A minibinder against a Pedobacter GNAT family protein

A leucine near the end of the target's chain offers a binder both a greasy side chain and the exposed backbone of a strand. The target is a GNAT family protein from Pedobacter, possibly just one domain of it, and the binder is a 79-residue miniprotein. All structures and outcomes here are computed, so the effects on binding, however reasonable, remain unmeasured predictions.

Target sequence: MKTEIYLRPLTVEDATISSKWRNDPKIWVFTKFVSSGYITSEMERQWILDRINRENEKRFAICLKINNQYIGNIQLLNITTESAEFHLFIGERQFWGKGVGYCASILLLKYAFYNLDLNCIFLEVHADNLAAFSIYKKVGFKPITQSGNFIRMGIDAKSLKGITLTT

Starting binder: MKEKILKQLKEKLPEYYEEIKEALEKKEEEAKEAGKEMKIKMVHALFLEEQGLIALNIHYELDGKEKVEEFGEIDLPEN

Co-folded model of the target and the binder:
Amino acid sequence: MKTEIYLRPLTVEDATISSKWRNDPKIWVFTKFVSSGYITSEMERQWILDRINRENEKRFAICLKINNQYIGNIQLLNITTESAEFHLFIGERQFWGKGVGYCASILLLKYAFYNLDLNCIFLEVHADNLAAFSIYKKVGFKPITQSGNFIRMGIDAKSLKGITLTT
Amino acid sequence: MKEKILKQLKEKLPEYYEEIKEALEKKEEEAKEAGKEMKIKMVHALFLEEQGLIALNIHYELDGKEKVEEFGEIDLPEN
Repeated sequence: MKTEIYLRPLTVEDATISSKWRNDPKIWVFTKFVSSGYITSEMERQWILDRINRENEKRFAICLKINNQYIGNIQLLNITTESAEFHLFIGERQFWGKGVGYCASILLLKYAFYNLDLNCIFLEVHADNLAAFSIYKKVGFKPITQSGNFIRMGIDAKSLKGITLTT
Repeated sequence: MKEKILKQLKEKLPEYYEEIKEALEKKEEEAKEAGKEMKIKMVHALFLEEQGLIALNIHYELDGKEKVEEFGEIDLPEN
């Protein structure tokens, strides 16, 4: 059964939810994130405000269609004229293994390749995060190299062929 | 605006025209029933050959708020 989602721009009001995720160590076990203490909603709000004003980043909230619940973040970082770095996390752990990562990835890659006219997208995934690696392979990402515990993967626009209809 | 989308749809995806048109009309009716203004910016038909389907994705505004989502899937014929 496929969990239906949509993406919308991240807002500072999302901080009341996402600050709770920052304090959940299970969310970050496969990341390079190291917490330096409790993260308040106001600290998260200021962090989001700084990030959504950056010209080379595009940050989205992942929301459920059924009730608009905000459940995770997906973003493009270090955007150039050709490429960007892909980041994804699902903050609400009950939605892990429900197809959310796959669906969100397809939506973001479509945005990257067709709205932003980028040619390739890269990500890094922890080698022991087999679930995420499997999702990214299914999406069409291919491994390029490994540095320490992280595998760098990439996908080019040719891997996600489509037809665009625009106004 | 929708007329430009439907014209392109008829030209580029004639086999799926009615099904995609119906899905778009459903999205518009949902917005109307909610009393919200919908503006379509882009529609994409994405070929997911390994899954044997076409994923229909839409980028639109609902009362000025941007949304990106999948609004339908169509089984790919194989011949």

That leucine is target L165. The binder's first strand pairs with the target's backbone from K161 to L165, and its helix lies over the same tail. Its third strand pairs with target L7, at the other end of the chain. Each mutant is built from, and compared with, the best design so far.

Q: Is predicted binding up, down or flat after H44F?

A: Far down. Binder H44, in the first strand, rests against target K110, Y114 and T164 and hydrogen bonds to T164. Phenylalanine has no ring nitrogen to make that bond, which may be why the mutant cannot be placed reliably on the target.

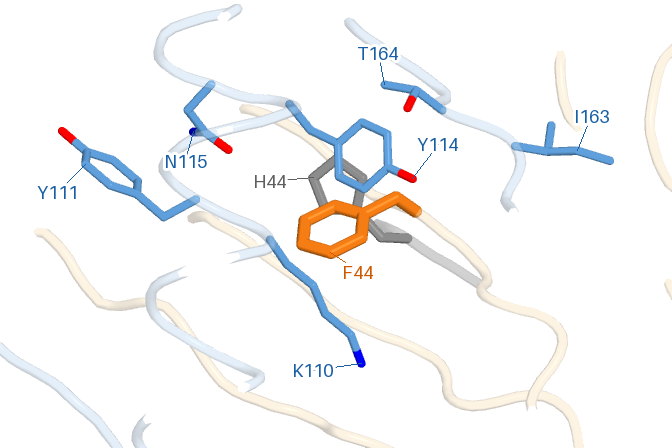
H44F near target K110, Y114 and T164, with the old side chain gray, the new one orange and target residues blue. Each close-up shows one of several predicted models, with close polar atoms joined by dashes; the discussion ignores those that don't recur across predictions.

Q: Is the Q8H, H44Y, I58Q mutant likely to gain or lose affinity?

A: Likely to lose a great deal. Binder Q8, in the helix, hydrogen bonds to the backbone of target T166, while I58, in the second strand, only grazes target K110. The mutant's position is uncertain. Replacing H44 with a larger ring is again a suspect, though any of the mutations could contribute.

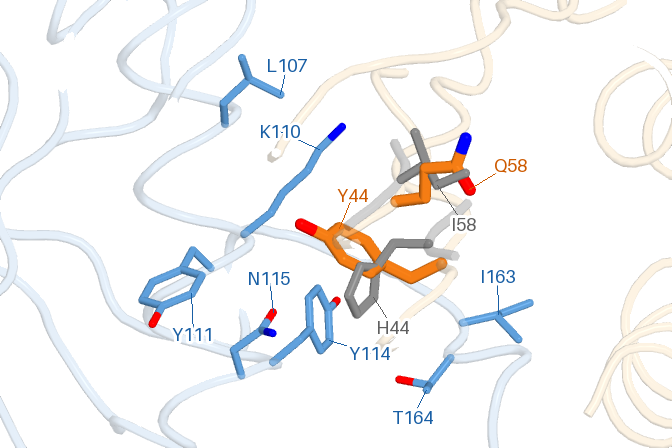
H44Y and I58Q with target L107, K110, Y114 and T164.

Q: How is predicted binding affected by K4M, F47M and E50R?

A: Very negatively. Binder K4 touches target T167, F47 pairs with the backbone of target K161 and covers G162 and I163, and loop residue E50 brushes target K138. No dependable complex emerges. Losing the flat ring, or putting arginine near a lysine, could each hurt.

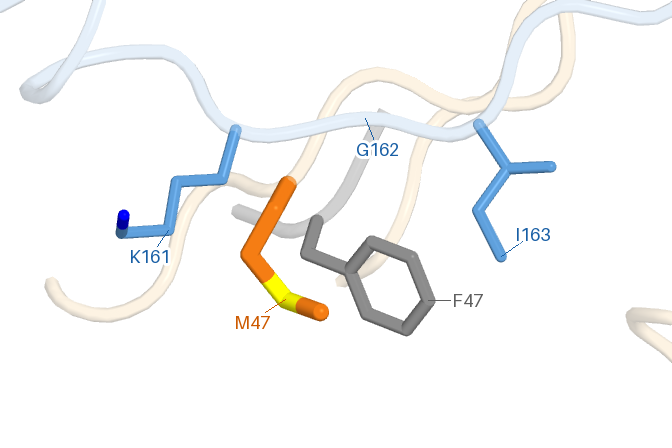
F47M, laid onto the earlier design's pose, beside target K161, G162 and I163.

Q: After L9M, V43T and E50Q, does modelled binding rise, fall or hold?

A: It falls. Binder L9 and V43 both sit against target L165, from the helix and first strand respectively. The mutant's placement is doubtful, so its contacts are unknown. Threonine brings a hydroxyl to a greasy spot, a plausible cost that cannot be separated from the other mutations.

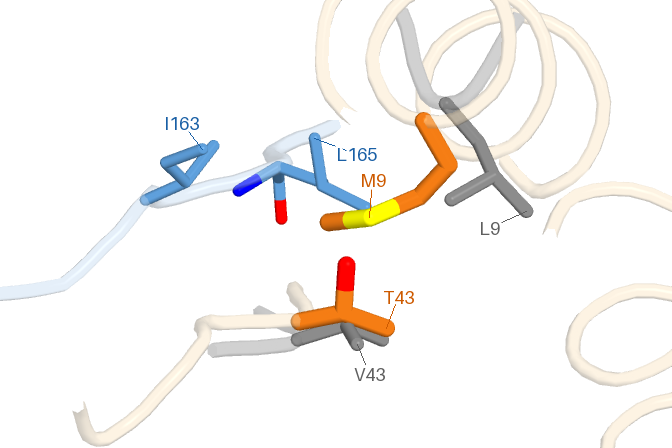
V43T and L9M, laid onto the earlier design's pose, near target I163 and L165.

Q: Would K67R be expected to gain or lose affinity?

A: Expected to gain a lot. Binder K67, in the third strand, lies along target Y6. Arginine keeps that contact and adds a hydrogen bond to target N68, although binder F47 loses touch with target G162. The broad guanidinium group probably suits a spot with both a ring and an amide. K67R is carried forward.

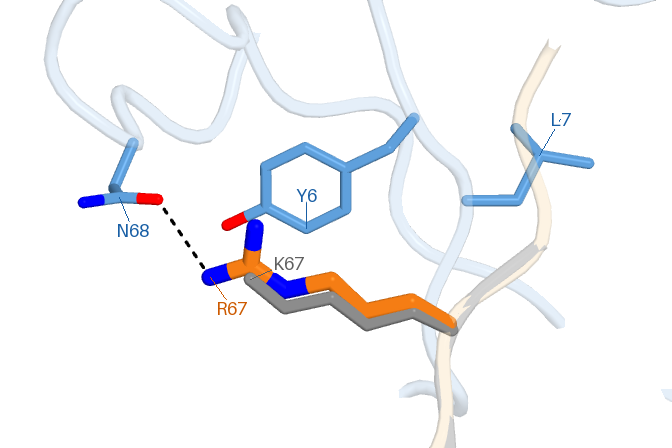
K67R with target Y6, L7 and N68.

Q: With R67 in place, how does H44F affect predicted binding?

A: Very negatively again, this time with contacts to inspect. Binder F44 still touches target Y114 and T164, but loses K110 and the hydrogen bond to T164. Small gains by neighboring residues do not compensate. The position appears to need histidine's polarity as well as its ring.

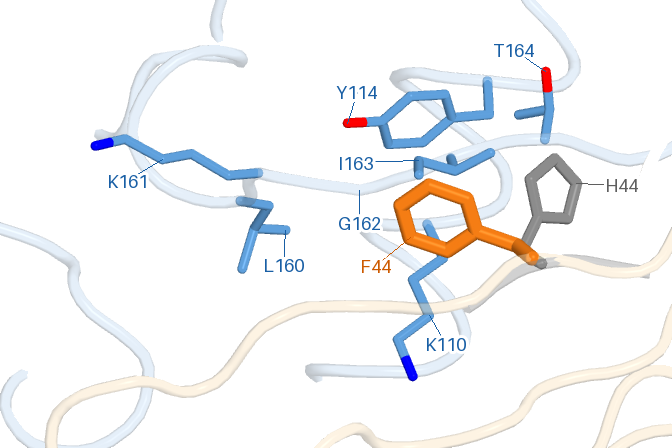
H44F among target K110, Y114, I163 and T164.

Q: Up, down or flat: computed binding after K4N, E66M and R67T?

A: Sharply down. The mutations replace binder residues that touch target T167, P9 and Y6 respectively, and the model cannot settle on a complex. Threonine is probably too short to reach target N68 as arginine does, but it is not tested alone.

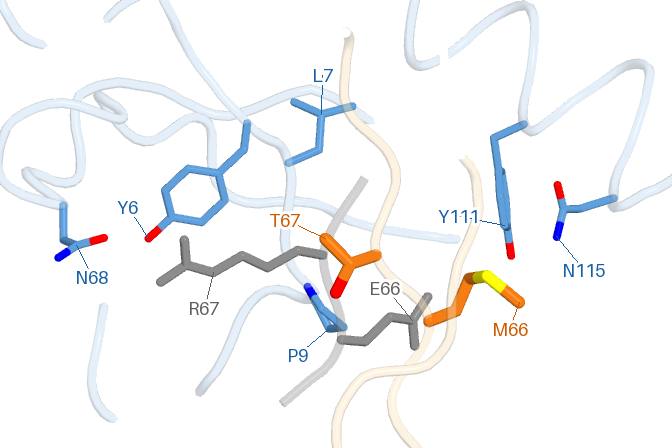
E66M and R67T with target Y6, P9 and N68.

Q: Is affinity likely to be gained or lost with R67E, V68R and E69M?

A: Likely lost, and heavily. The third strand appears to slip by one residue. Binder R68 takes over R67's contacts with target Y6 and N68, while M69 inherits V68's backbone pairing with target L7 and nestles against L7, F60 and Y111. The salt bridge from binder E69 to target K65 goes, as does F47's pairing with target K161. Good local contacts seem unable to offset the wider disturbance.

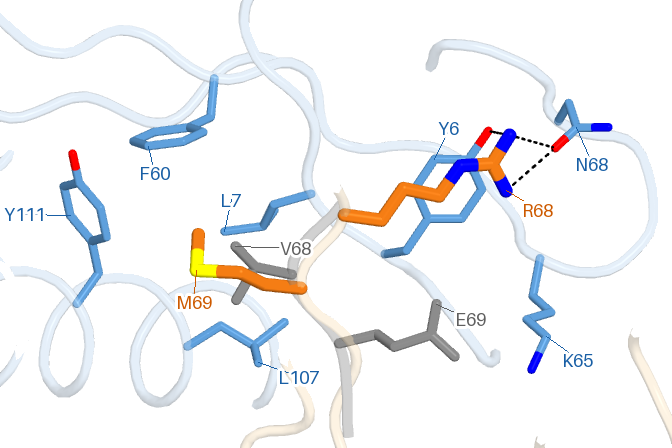
V68R and E69M with target Y6, L7, F60, N68 and Y111.

Q: What does E73D do to predicted binding?

A: It weakens it greatly. Binder E73, in the third strand, forms a salt bridge with target K2. Aspartate has the same charge but is one carbon shorter, and makes no lasting contact. Binder H44 also loses its bond to target T164. Reach seems to matter as well as charge.

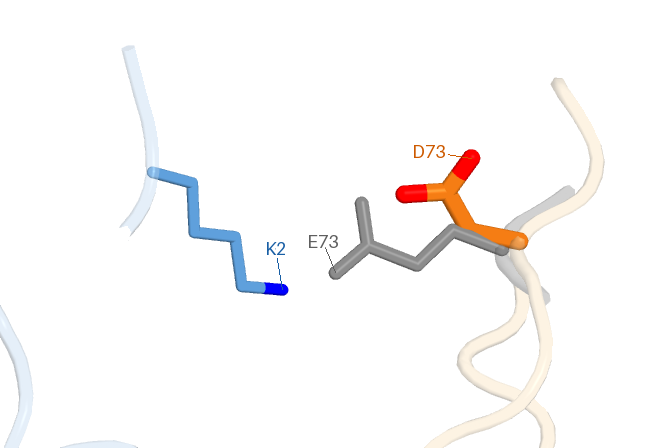
E73D beside target K2.

Q: Does modelled binding go up, go down or stay flat with M42E, K65Q and V68M?

A: Up. Binder M42 only skims target N115, whereas E42 hydrogen bonds to it. Binder Q65 lightly touches target Y6 and R8, where lysine had no lasting contact. Binder M68 keeps the backbone pairing with target L7 and trades valine's contact with L107 for L7, F60 and Y111, a hydrophobic patch that plausibly suits a longer, flexible side chain. The credit cannot be divided, and all three are carried forward.

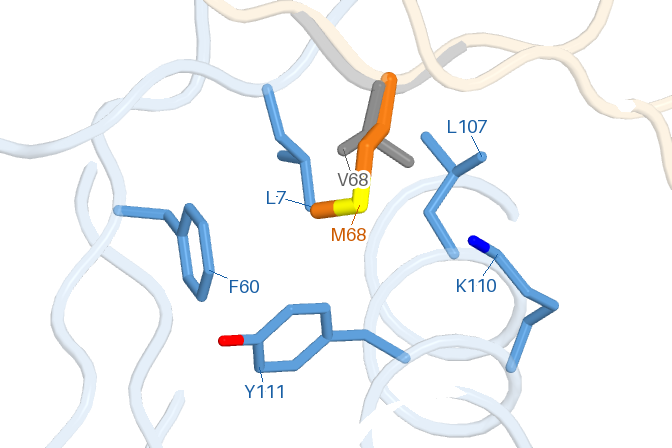
V68M with target L7, F60, L107 and Y111.

Q: Should the I5A, E69W, E70Q mutant be expected to gain or lose affinity?

A: Expected to lose much of it. Binder I5 covers target L165 to T167, which alanine hardly reaches. Binder W69 still touches target Y6 and K65 but cannot form a salt bridge, and Q70 gives up the one to target K2. Less hydrophobic cover and less charge pairing probably both count.

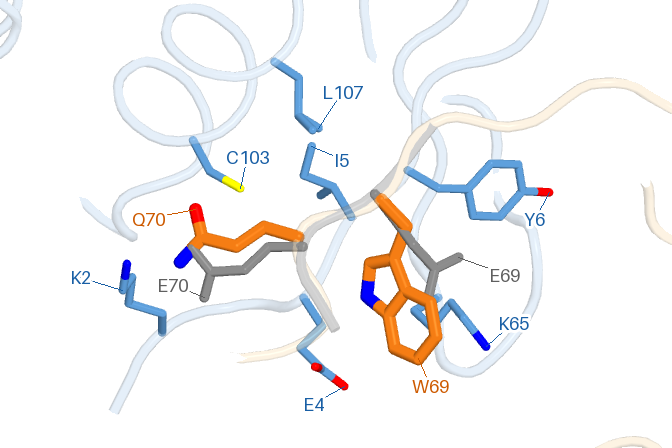
E69W and E70Q near target K2, Y6 and K65.

Q: How is predicted binding affected by K41L?

A: Hardly at all. Binder K41, in the first strand, hydrogen bonds through its backbone to target T166 and T167, while leucine only brushes them. Those bonds at the tip of the tail seem to add little. The best design so far keeps K41.

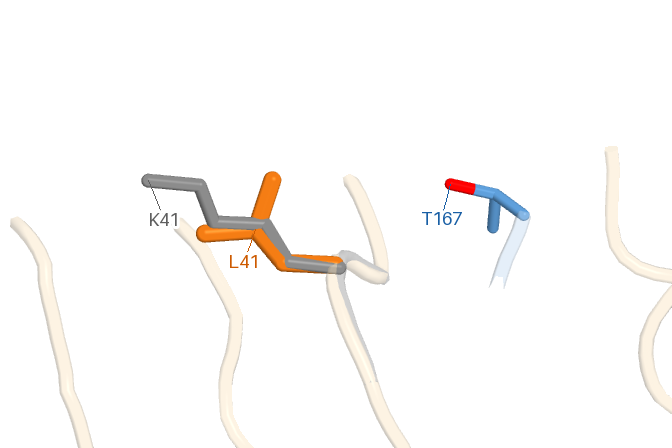
K41L next to target T167.

Q: Up, down or flat: predicted binding after E42Q, F47H and E69Y?

A: Far down, with no trustworthy placement. Binder E42 bonds to target N115, F47 leans on target I163, and E69 pairs with the charge of target K65. The mutant removes two acids and makes a hydrophobic ring polar, and any of these could be responsible.

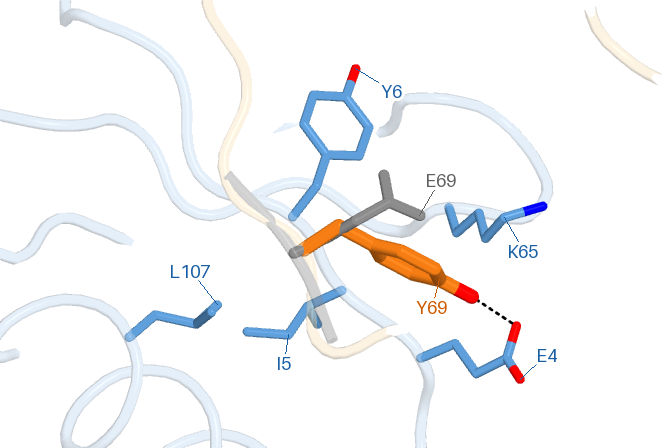
E69Y with target Y6 and K65.

Q: Is a gain or a loss of affinity likely for Q8Y, V43A and E70H?

A: A large loss is likely. Binder Y8 spreads over target L165 to T167 but lacks glutamine's hydrogen bond. Binder A43 keeps its pairing and contact with target L165, using a smaller side chain. Binder H70 meets target C103, I106 and L107, abandoning the salt bridge to K2. The new contacts apparently fail to replace the old polar ones.

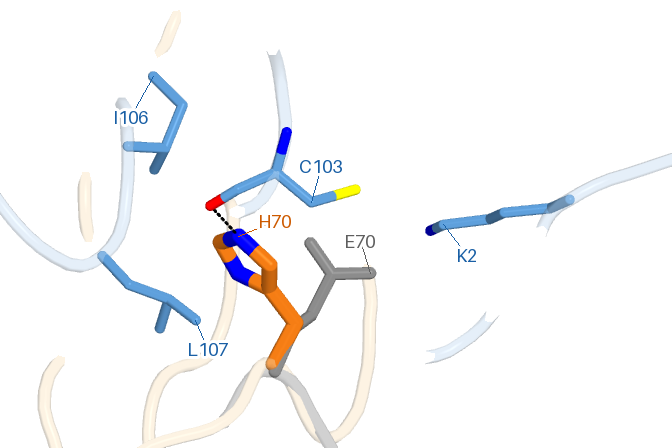
E70H with target K2, C103, I106 and L107.

Q: How does computed binding respond to I5Y, M68R and E73Q?

A: Very negatively. Binder Y5 touches only target T167, losing L165 and T166. Binder R68 keeps its backbone pairing and bonds to target N115, but leaves the side chains of L7 and F60 and brings positive charge close to target K110. Binder Q73 cannot form the salt bridge to target K2. Each is a plausible cost.

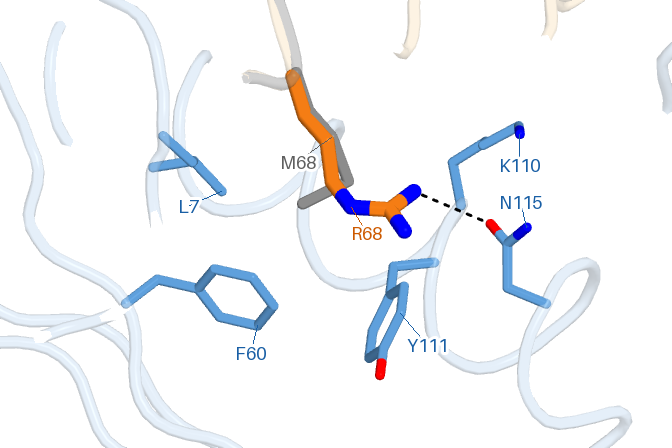
M68R with target L7, F60, K110, Y111 and N115.

Q: After L46Y, is predicted binding up, down or flat?

A: Steeply down. Binder L46, in the first strand, sits against target K110 and L160. Tyrosine keeps both and adds G162, while binder K41 loses its bond to target T166. These contacts do not explain so large a drop, though the ring may be too bulky here.

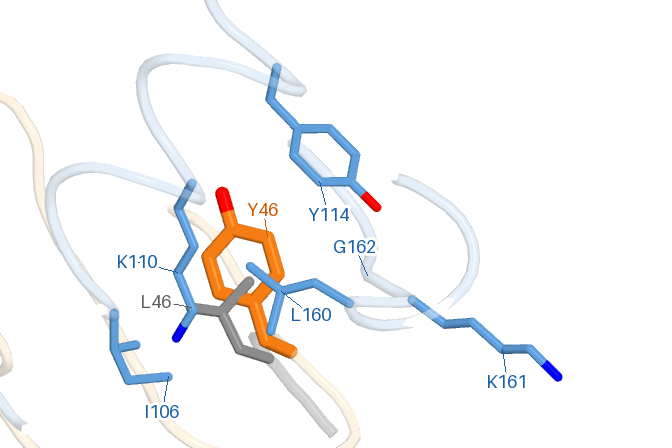
L46Y among target K110, L160 and G162.

Q: Is the Y16F, M38L, H59E mutant likely to gain or lose affinity?

A: Likely neither. Binder positions 16 and 38 stay off the target before and after. In the second strand, binder E59 turns H59's faint contacts into a salt bridge with target K110 and a hydrogen bond to N115. The contacts leave it unclear why this brings no benefit, and the mutations are not kept.

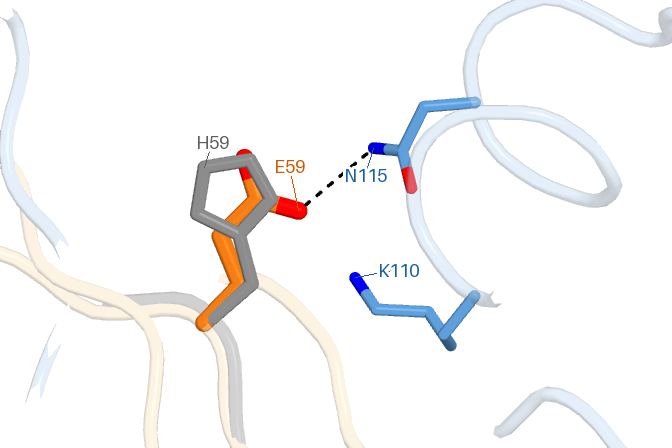
H59E with target K110 and N115.

Q: How is modelled binding affected by I5Q, Q8M and F47R?

A: Very negatively. Binder Q5 still meets target L165 and T166 but loses T167. Binder M8 gives up both L165 and the hydrogen bond to T166. Binder R47 keeps its backbone pairing but no longer covers target I163. The grip on the tail appears to loosen along its length.

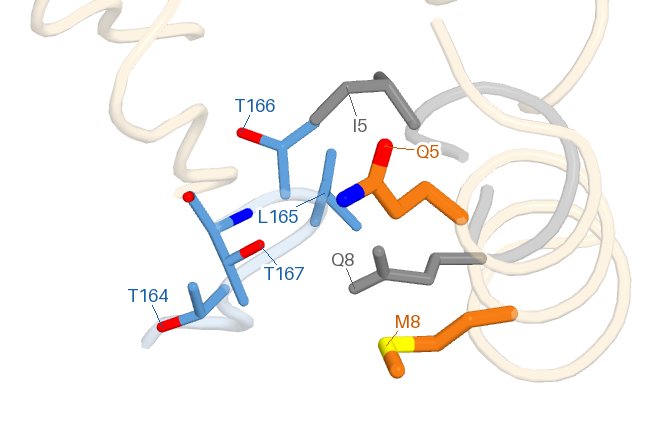
I5Q and Q8M with target T164 to T167.

The best design overall carries M42E, K65Q, K67R and V68M. It is predicted to bind far better than the start, with a confidently modelled interface.

Final binder: MKEKILKQLKEKLPEYYEEIKEALEKKEEEAKEAGKEMKIKEVHALFLEEQGLIALNIHYELDGQERMEEFGEIDLPEN

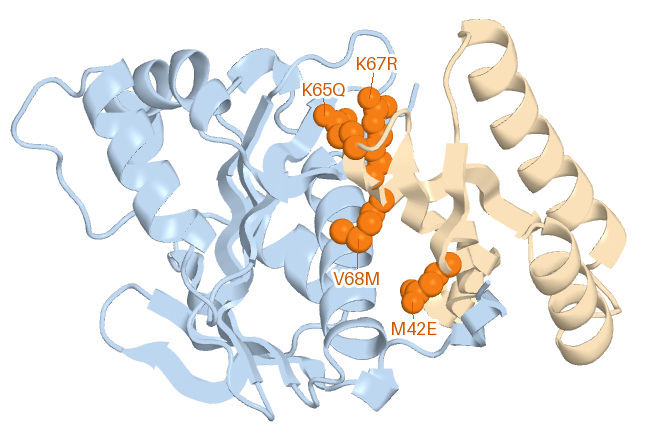
The final complex, with the target pale blue, the binder pale orange and side chains that differ from the start as orange spheres.

The predictions favor a binder that pairs backbone with both ends of the target's chain, using positions 43, 45 and 47 along the tail and 68 at target L7. Single mutations give the clearest guidance: histidine at binder 44 for target T164, leucine rather than tyrosine at 46, arginine at 67 for target Y6 and N68, and full-length glutamate at 73 for target K2.

Combined mutations suggest, less firmly, hydrophobic binder side chains at 5, 9, 43 and 47 around target I163 and L165, and methionine at 68 for the L7, F60 and Y111 patch. They also favor hydrogen bonding from binder Q8 and E42, and glutamates at 69 and 70 for target K65 and K2. The changes to avoid appear to be larger rings at 44 or 46, arginine at 68, and shortening or neutralizing the acids that face the target's lysines.